How can a small protein grip a helical surface where a few hydrophobic side chains lie among many charged and polar ones? That is the problem at this site on the phenylalanine--tRNA ligase alpha subunit of Mycolicibacterium anyangense.

The target sequence: MNLTAQENSLIDQSHPAALERMDAAALKDLQGQLRRARDKNFSQLRRQGAARVEAEGARGAAQPANEKRGEKVEVFDEALARVQERLDAIAD

The starting minibinder, 90 residues long: SPEEEALANLALLVRISVGALERELEYMRRKGKPRSAMRETAERAMREMLTYSPDPRAVIEFFEENVGRRAKDPVIRELLEEAAEMARGQ

Predicted complex (target, then binder):
């Protein structure tokens, strides 16, 4: 998985220990940034997945670049879940 | 081949989308959202996934494959299955 410097920074900020040090405003800001990074990567995958698909074909592996981008999207989704849990914990 | 690559990309898109949907439904259930709201969320997500390909049967097949592997919570599994049934009845 090849993360840009900006993407690496977002992931680093989303570790549980880092999240515990953030107030609600910082968490909401991080959430917005994670959403934008996630949506950018997903949109790029979606352009590749618009092609017509025959049901009889054996499912092969996606191209390595697409698999790496899918891994990024999943990492961002997991980070977003952690941020939401922190926001909920603060609201208690 | 290009056709096999496109199929693999579609499977990847659906896998990611089912994972995100499952997480959202789990969150809604923890927050006490009504089952009807959770069902609407699953149906909306399925309608979006159906836009990933002009062949809705492939989307539904990948969706059902992911439901069978992932959902341990019977309430969430049932909601995902209902979304697939809605899509097949289209």
């Amino acid at each position: 998985m090849n993360l840009t410097a900006q993407e690496n920074s977002l992931i680093d900020q989303s570790h549980p220990a880092a999240l515990e040090r953030m107030d609600a405003a910082a968490l909401k800001d991080l959430q917005g940034q994670l959403r934008r990074a996630r949506d950018k990567n997903f949109s790029q995958l979606r352009r590749q997945g618009a092609a017509r698909v025959e049901a009889e074909g054996a499912r092969g592996a996606a191209q390595p670049a697409n698999e790496k981008r899918g891994e990024k999207v999943e990492v961002f989704d997991e980070a977003l879940a952690r941020v939401q849990e922190r926001l909920d914990a603060i609201a208690d | 081949s290009p056709e096999e690559e496109a199929l693999a990309n579609l499977a990847l898109l659906v896998r990611i989308s089912v994972g995100a949907l499952e997480r959202e439904l789990e969150y809604m259930r923890r927050k006490g959202k009504p089952r009807s709201a959770m069902r609407e969320t699953a149906e909306r997500a399925m309608r979006e996934m159906l836009t990933y390909s002009p062949d809705p049967r492939a989307v539904i097949e990948f969706f059902e494959e992911n439901v069978g592997r992932r959902a341990k919570d019977p309430v969430i599994r049932e909601l995902l299955e209902e979304a697939a049934e809605m899509a097949r009845g289209q």

Every structure and effect here is computed, and nothing has been measured. Each trial makes replacements in the template, the best binder so far, and only improvements are carried forward. Replaced residues are always the binder's, and the partners they touch are the target's.

Q: Trial 1 makes E4R+R23F in helix 1, where E4 grazes the target's G60, and R23 its D77 and A81. What happens?

A: Predicted affinity decreases. F23 rests against D77, E78 and A81, but the binder's Y27 loses its hydrogen bonds to Q84 and D88, which may outweigh the new packing.

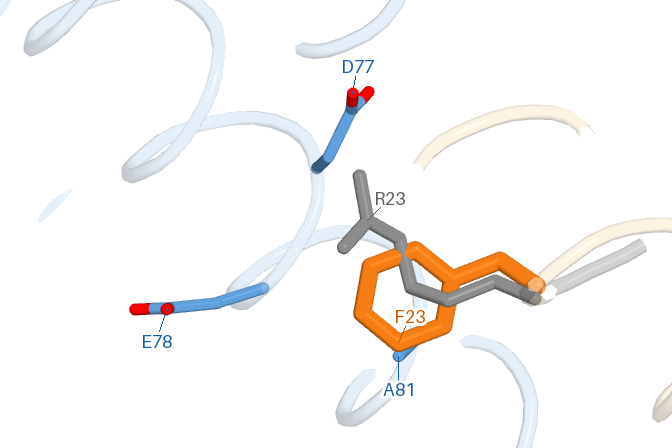
R23F beside target D77, E78 and A81, with the old side chain gray, the new one orange and the target blue. Throughout, dashed lines are the polar contacts of just the one model drawn; the text follows the consensus of the predictions, so the two can differ.

Q: Trial 2 is A11G+R69Q, in helices 1 and 3. Neither residue keeps steady contact with the target. What follows?

A: Predicted binding is about the same, and the template stays. The new residues make no steady contact either, which probably explains it.

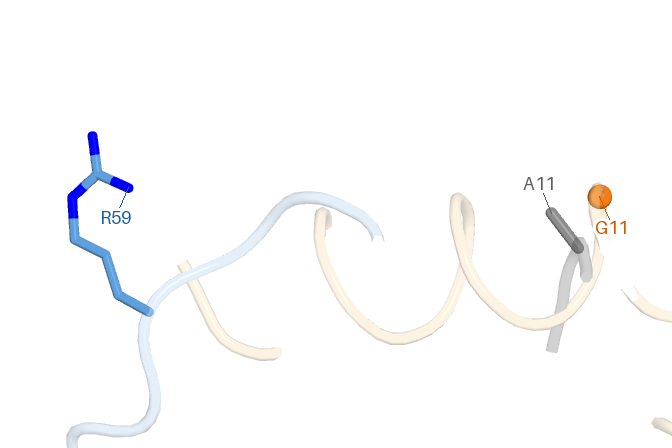
A11G near target R59.

Q: Trial 3 combines E3D+E5K+L13N+R23E. E3 has no partner, E5 hydrogen-bonds to Q63, L13 lies against F42, L45 and R46, and R23 skims D77. How does it fare?

A: Predicted affinity decreases sharply, and no reliable binding mode emerges. Polar asparagine may suit the hydrophobic patch poorly, though the two charge reversals could also contribute.

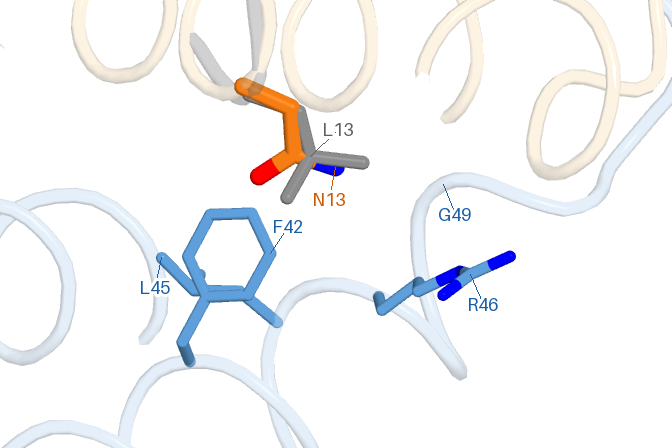
L13N overlaid on the template's pose, with target F42, L45 and R46.

Q: What about trial 4, I16Q+E65V? I16 nestles among F42, G70, V73 and E74, while E65, in helix 3, has no steady partner.

A: The predicted effect is strongly negative, leaving the binder's placement uncertain. An amide in a largely nonpolar hollow is the likelier cause.

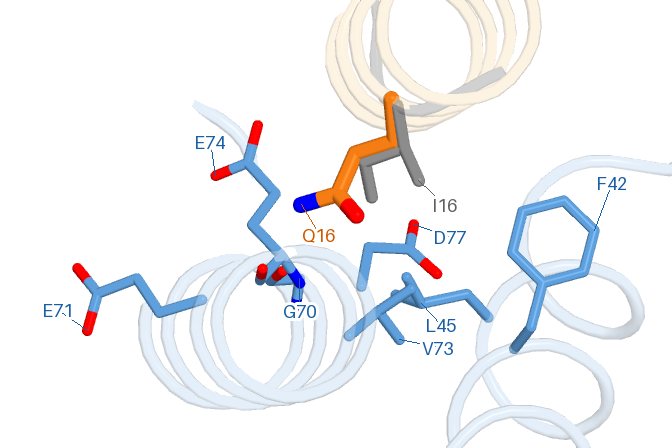
I16Q overlaid on the template's pose, with target F42, G70, V73 and E74.

Q: Trial 5 makes E4Q+L12F+Y52R+P54R. L12 contacts L45 and N66, and Y52, in helix 2, contacts F42 and R46. E4 and the loop residue P54 touch little or nothing. What would you expect?

A: The set is predicted to weaken binding greatly, with no dependable arrangement. Phenylalanine may crowd its site, and R52 may repel the target's R46.

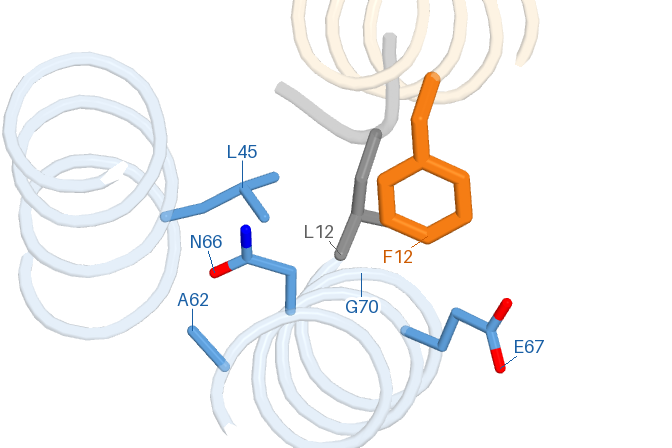
L12F beside target L45, N66 and G70.

Q: In trial 6, R15M+R30H, R15 starts with a salt bridge to E74 and R30 brushes E85. Which way does it go?

A: Predicted affinity decreases steeply, and the docking becomes uncertain. Methionine cannot pair with a carboxylate, so the lost bridge is a plausible cause.

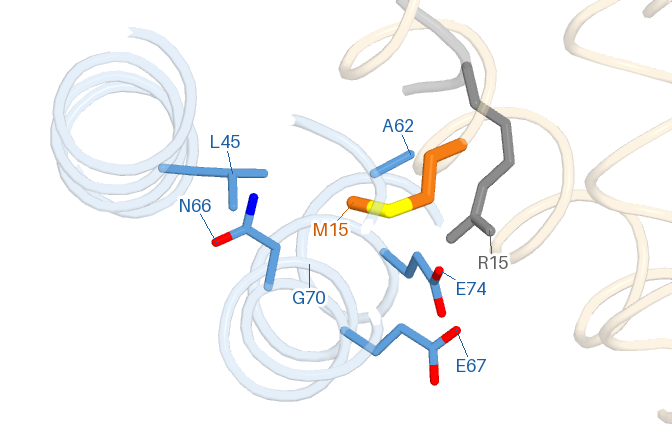
R15M near target G70 and E74.

Q: Trial 7 is A20R+Y27R, further along helix 1. A20 scarcely reaches R38 and D77, while Y27 hydrogen-bonds to Q84 and D88. What happens?

A: The pair is predicted to strengthen binding and joins the template. R20 forms a salt bridge with D77, despite lying against the target's positive R38. R27 bridges to D88 and leans on Q84. Long cationic side chains seem to suit this acidic stretch, though neither replacement can be credited alone.

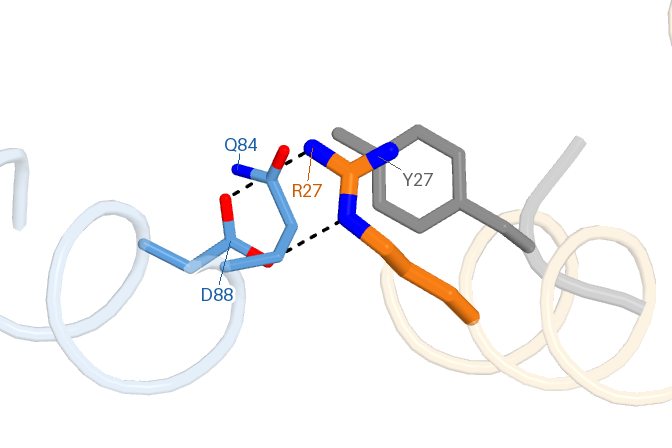
Y27R beside target Q84 and D88.

Q: Trial 8 makes L12F+R27M. L12 now touches L45 and G70, and R27 pairs with D88. What follows?

A: The predicted effect is strongly negative, with no convincing fit. Extra bulk at 12 and lost charge at 27 could both matter.

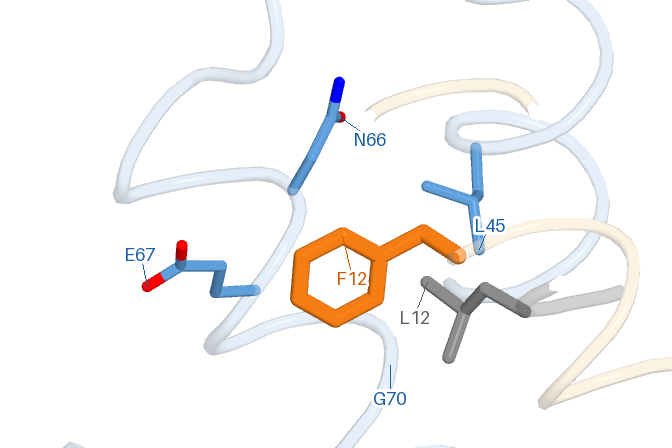
L12F among target L45, N66, E67 and G70.

Q: What of trial 9, E5P+L13K? E5 rests on the target's R52 and Q63, and L13 on F42, L45 and R46.

A: Predicted affinity decreases greatly, and the binder cannot be placed reliably. Lysine would bring charge to a hydrophobic patch, and proline may disturb helix 1.

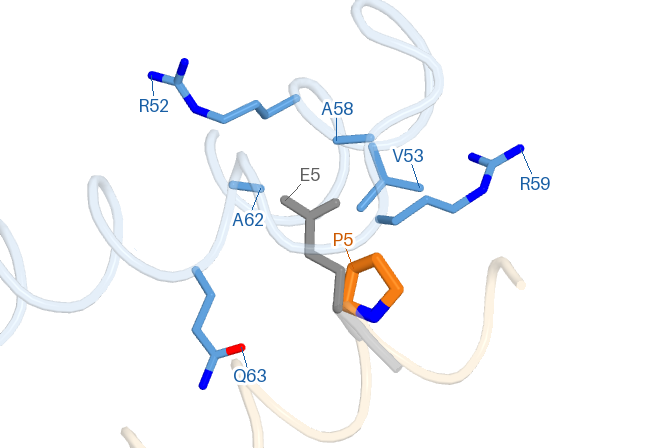
E5P near target R52, R59 and Q63.

Q: Trial 10 combines L13Y+I16D+R20Y+R23M. L13 and I16 share the target's F42, while R20 and R23 both now bridge to D77. How does it fare?

A: It is predicted to weaken binding severely, leaving no trustworthy complex. Burying aspartate is probably costly, as is removing both partners of D77.

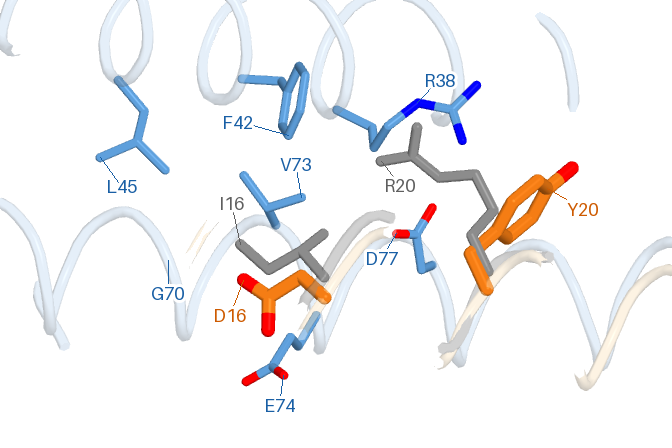
R20Y and I16D overlaid on the template's pose, with target R38, F42, E74 and D77.

Q: Trial 11 is R15F+Y52F. R15 pairs with E74, and Y52 lies against F42 and R46. What would you expect?

A: Predicted affinity decreases sharply, with the binding mode unresolved. Position 52 keeps its ring, so suspicion falls again on the lost salt bridge, although the tyrosine hydroxyl may matter too.

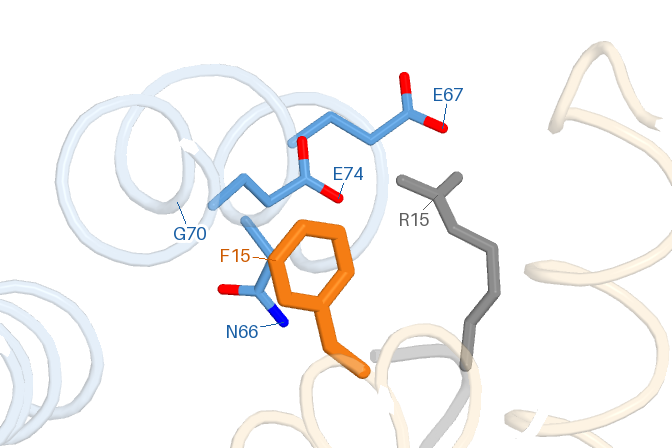
R15F near target E67, G70 and E74.

Q: Trial 12 makes R27K+T51E. R27 bridges to D88, and T51, in helix 2, hydrogen-bonds to R46. Which way does it go?

A: The predicted effect is strongly negative, and the placement is doubtful. The contacts do not explain this, since both new charges look complementary to their partners.

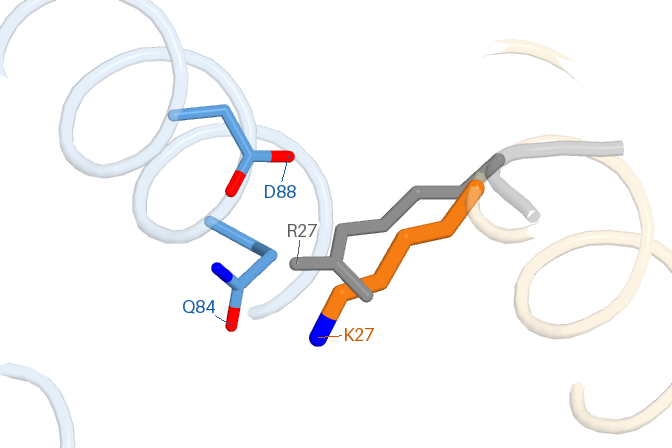
R27K beside target Q84 and D88.

Q: And trial 13, E5G+R27M? E5 contacts the target's R52 and Q63, and R27 its Q84 and D88.

A: Predicted affinity decreases. G5 only grazes V53 and R59, while M27 settles against A81 and Q84 without a salt bridge. Either loss could be responsible. R27M also appears in trial 8, so the steeper fall there suggests that L12F is harmful.

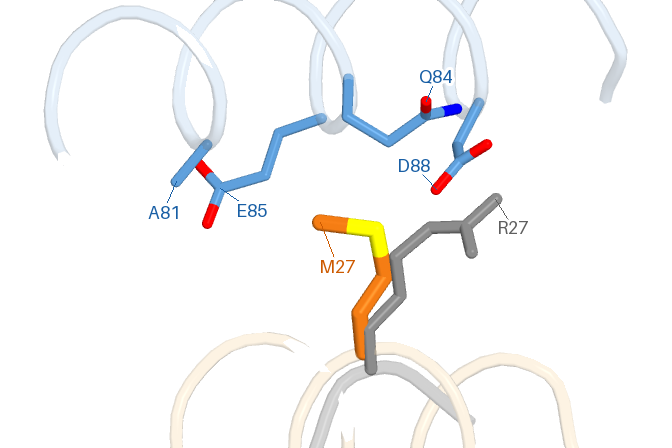
R27M beside target A81, Q84 and D88.

Q: Trial 14 is L12Y+I16K. L12 touches L45 and G70, and I16, a helical turn away, touches F42, G70, V73 and E74. What happens?

A: The pair is predicted to weaken binding greatly, with no clear docking. The close approach to the target's G70 probably leaves little room for a ring or a buried charge.

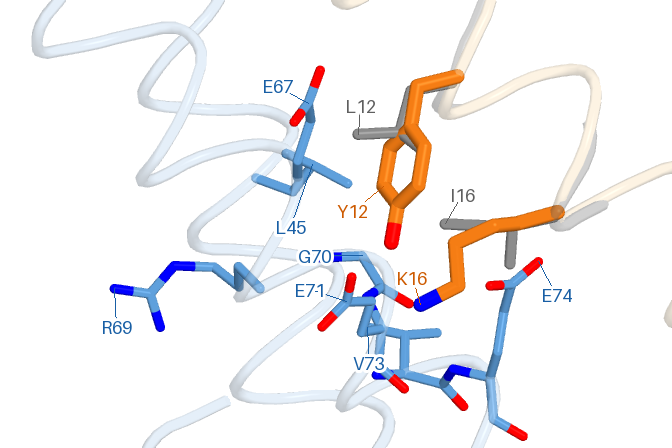
I16K and L12Y overlaid on the template's pose, with target L45, G70, V73 and E74.

Q: Trial 15 makes E5V+I16M, with E5 against Q63 and I16 in its hollow by F42 and V73. What follows?

A: Predicted affinity decreases steeply, and the fit becomes unreliable. Methionine is hydrophobic too, so isoleucine's branched shape may matter, though E5V could share the blame.

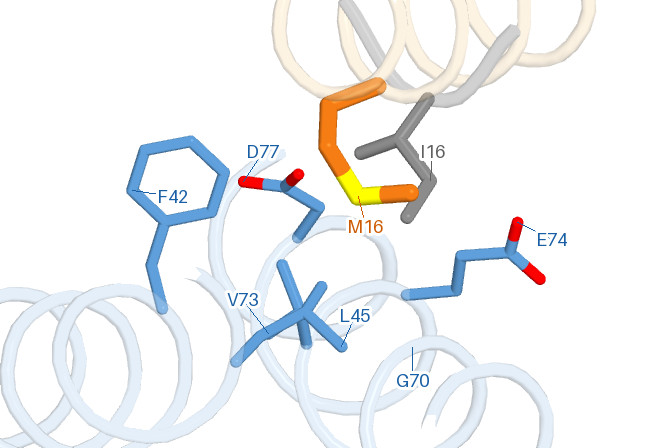
I16M among target F42, G70, V73 and E74.

Q: Trial 16 combines N9L+S36E+T51S+G68E. N9 touches G49 and hydrogen-bonds to N66 and the L45 backbone. T51 hydrogen-bonds to R46, while S36 and G68, in helices 2 and 3, have no steady partners. How does it fare?

A: The predicted effect is positive, and all four replacements are kept. L9 lies against Q48, G49 and N66, and S51 retains a hydrogen bond to R46. Leucine may extend the hydrophobic face of helix 1, but the binder also shifts, and no replacement is tested alone.

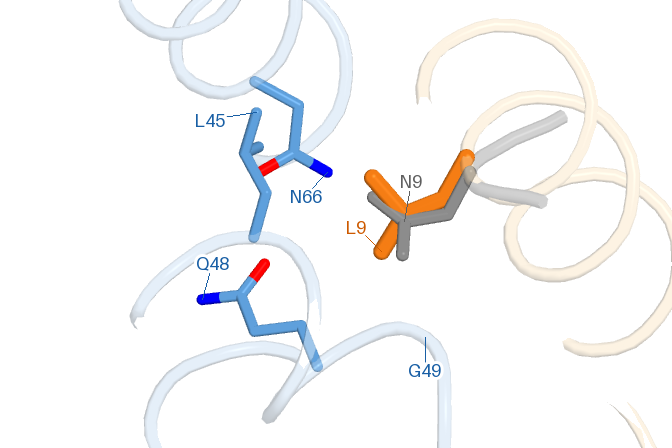
N9L beside target L45, Q48, G49 and N66.

The best design overall carries N9L+A20R+Y27R+S36E+T51S+G68E and is predicted to bind more strongly than the start.

Its sequence: SPEEEALALLALLVRISVGRLERELERMRRKGKPREAMRETAERAMREMLSYSPDPRAVIEFFEENVERRAKDPVIRELLEEAAEMARGQ

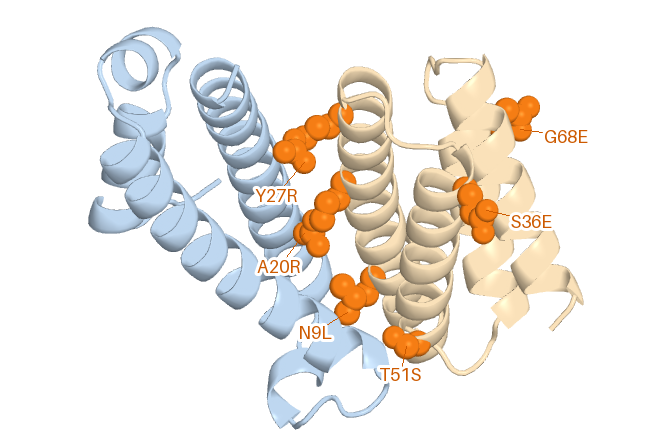
The final complex, with the target pale blue, the binder pale orange and side chains that differ from the start as orange spheres.

So what does this target want? The predictions favor a helix with two kinds of chemistry. First comes an aliphatic face, the binder's L9, L12, L13 and I16, covering the target around F42, L45, G49 and G70. Then comes a positive stripe, in which binder R15 meets target E74, R20 and R23 meet D77, and R27 and K31 meet D88. From helix 2, a small hydroxyl side chain at 51 and tyrosine at 52 hold the target's R46 and F42.

Because replacements come in groups, the warnings are inferences. The predictions argue against aromatic rings at 12, polar or charged residues at 13 and 16, and removing the positive charge at 15 or 27. Even methionine at 16 deserves caution, as do lysine at 27 and glutamate at 51 together.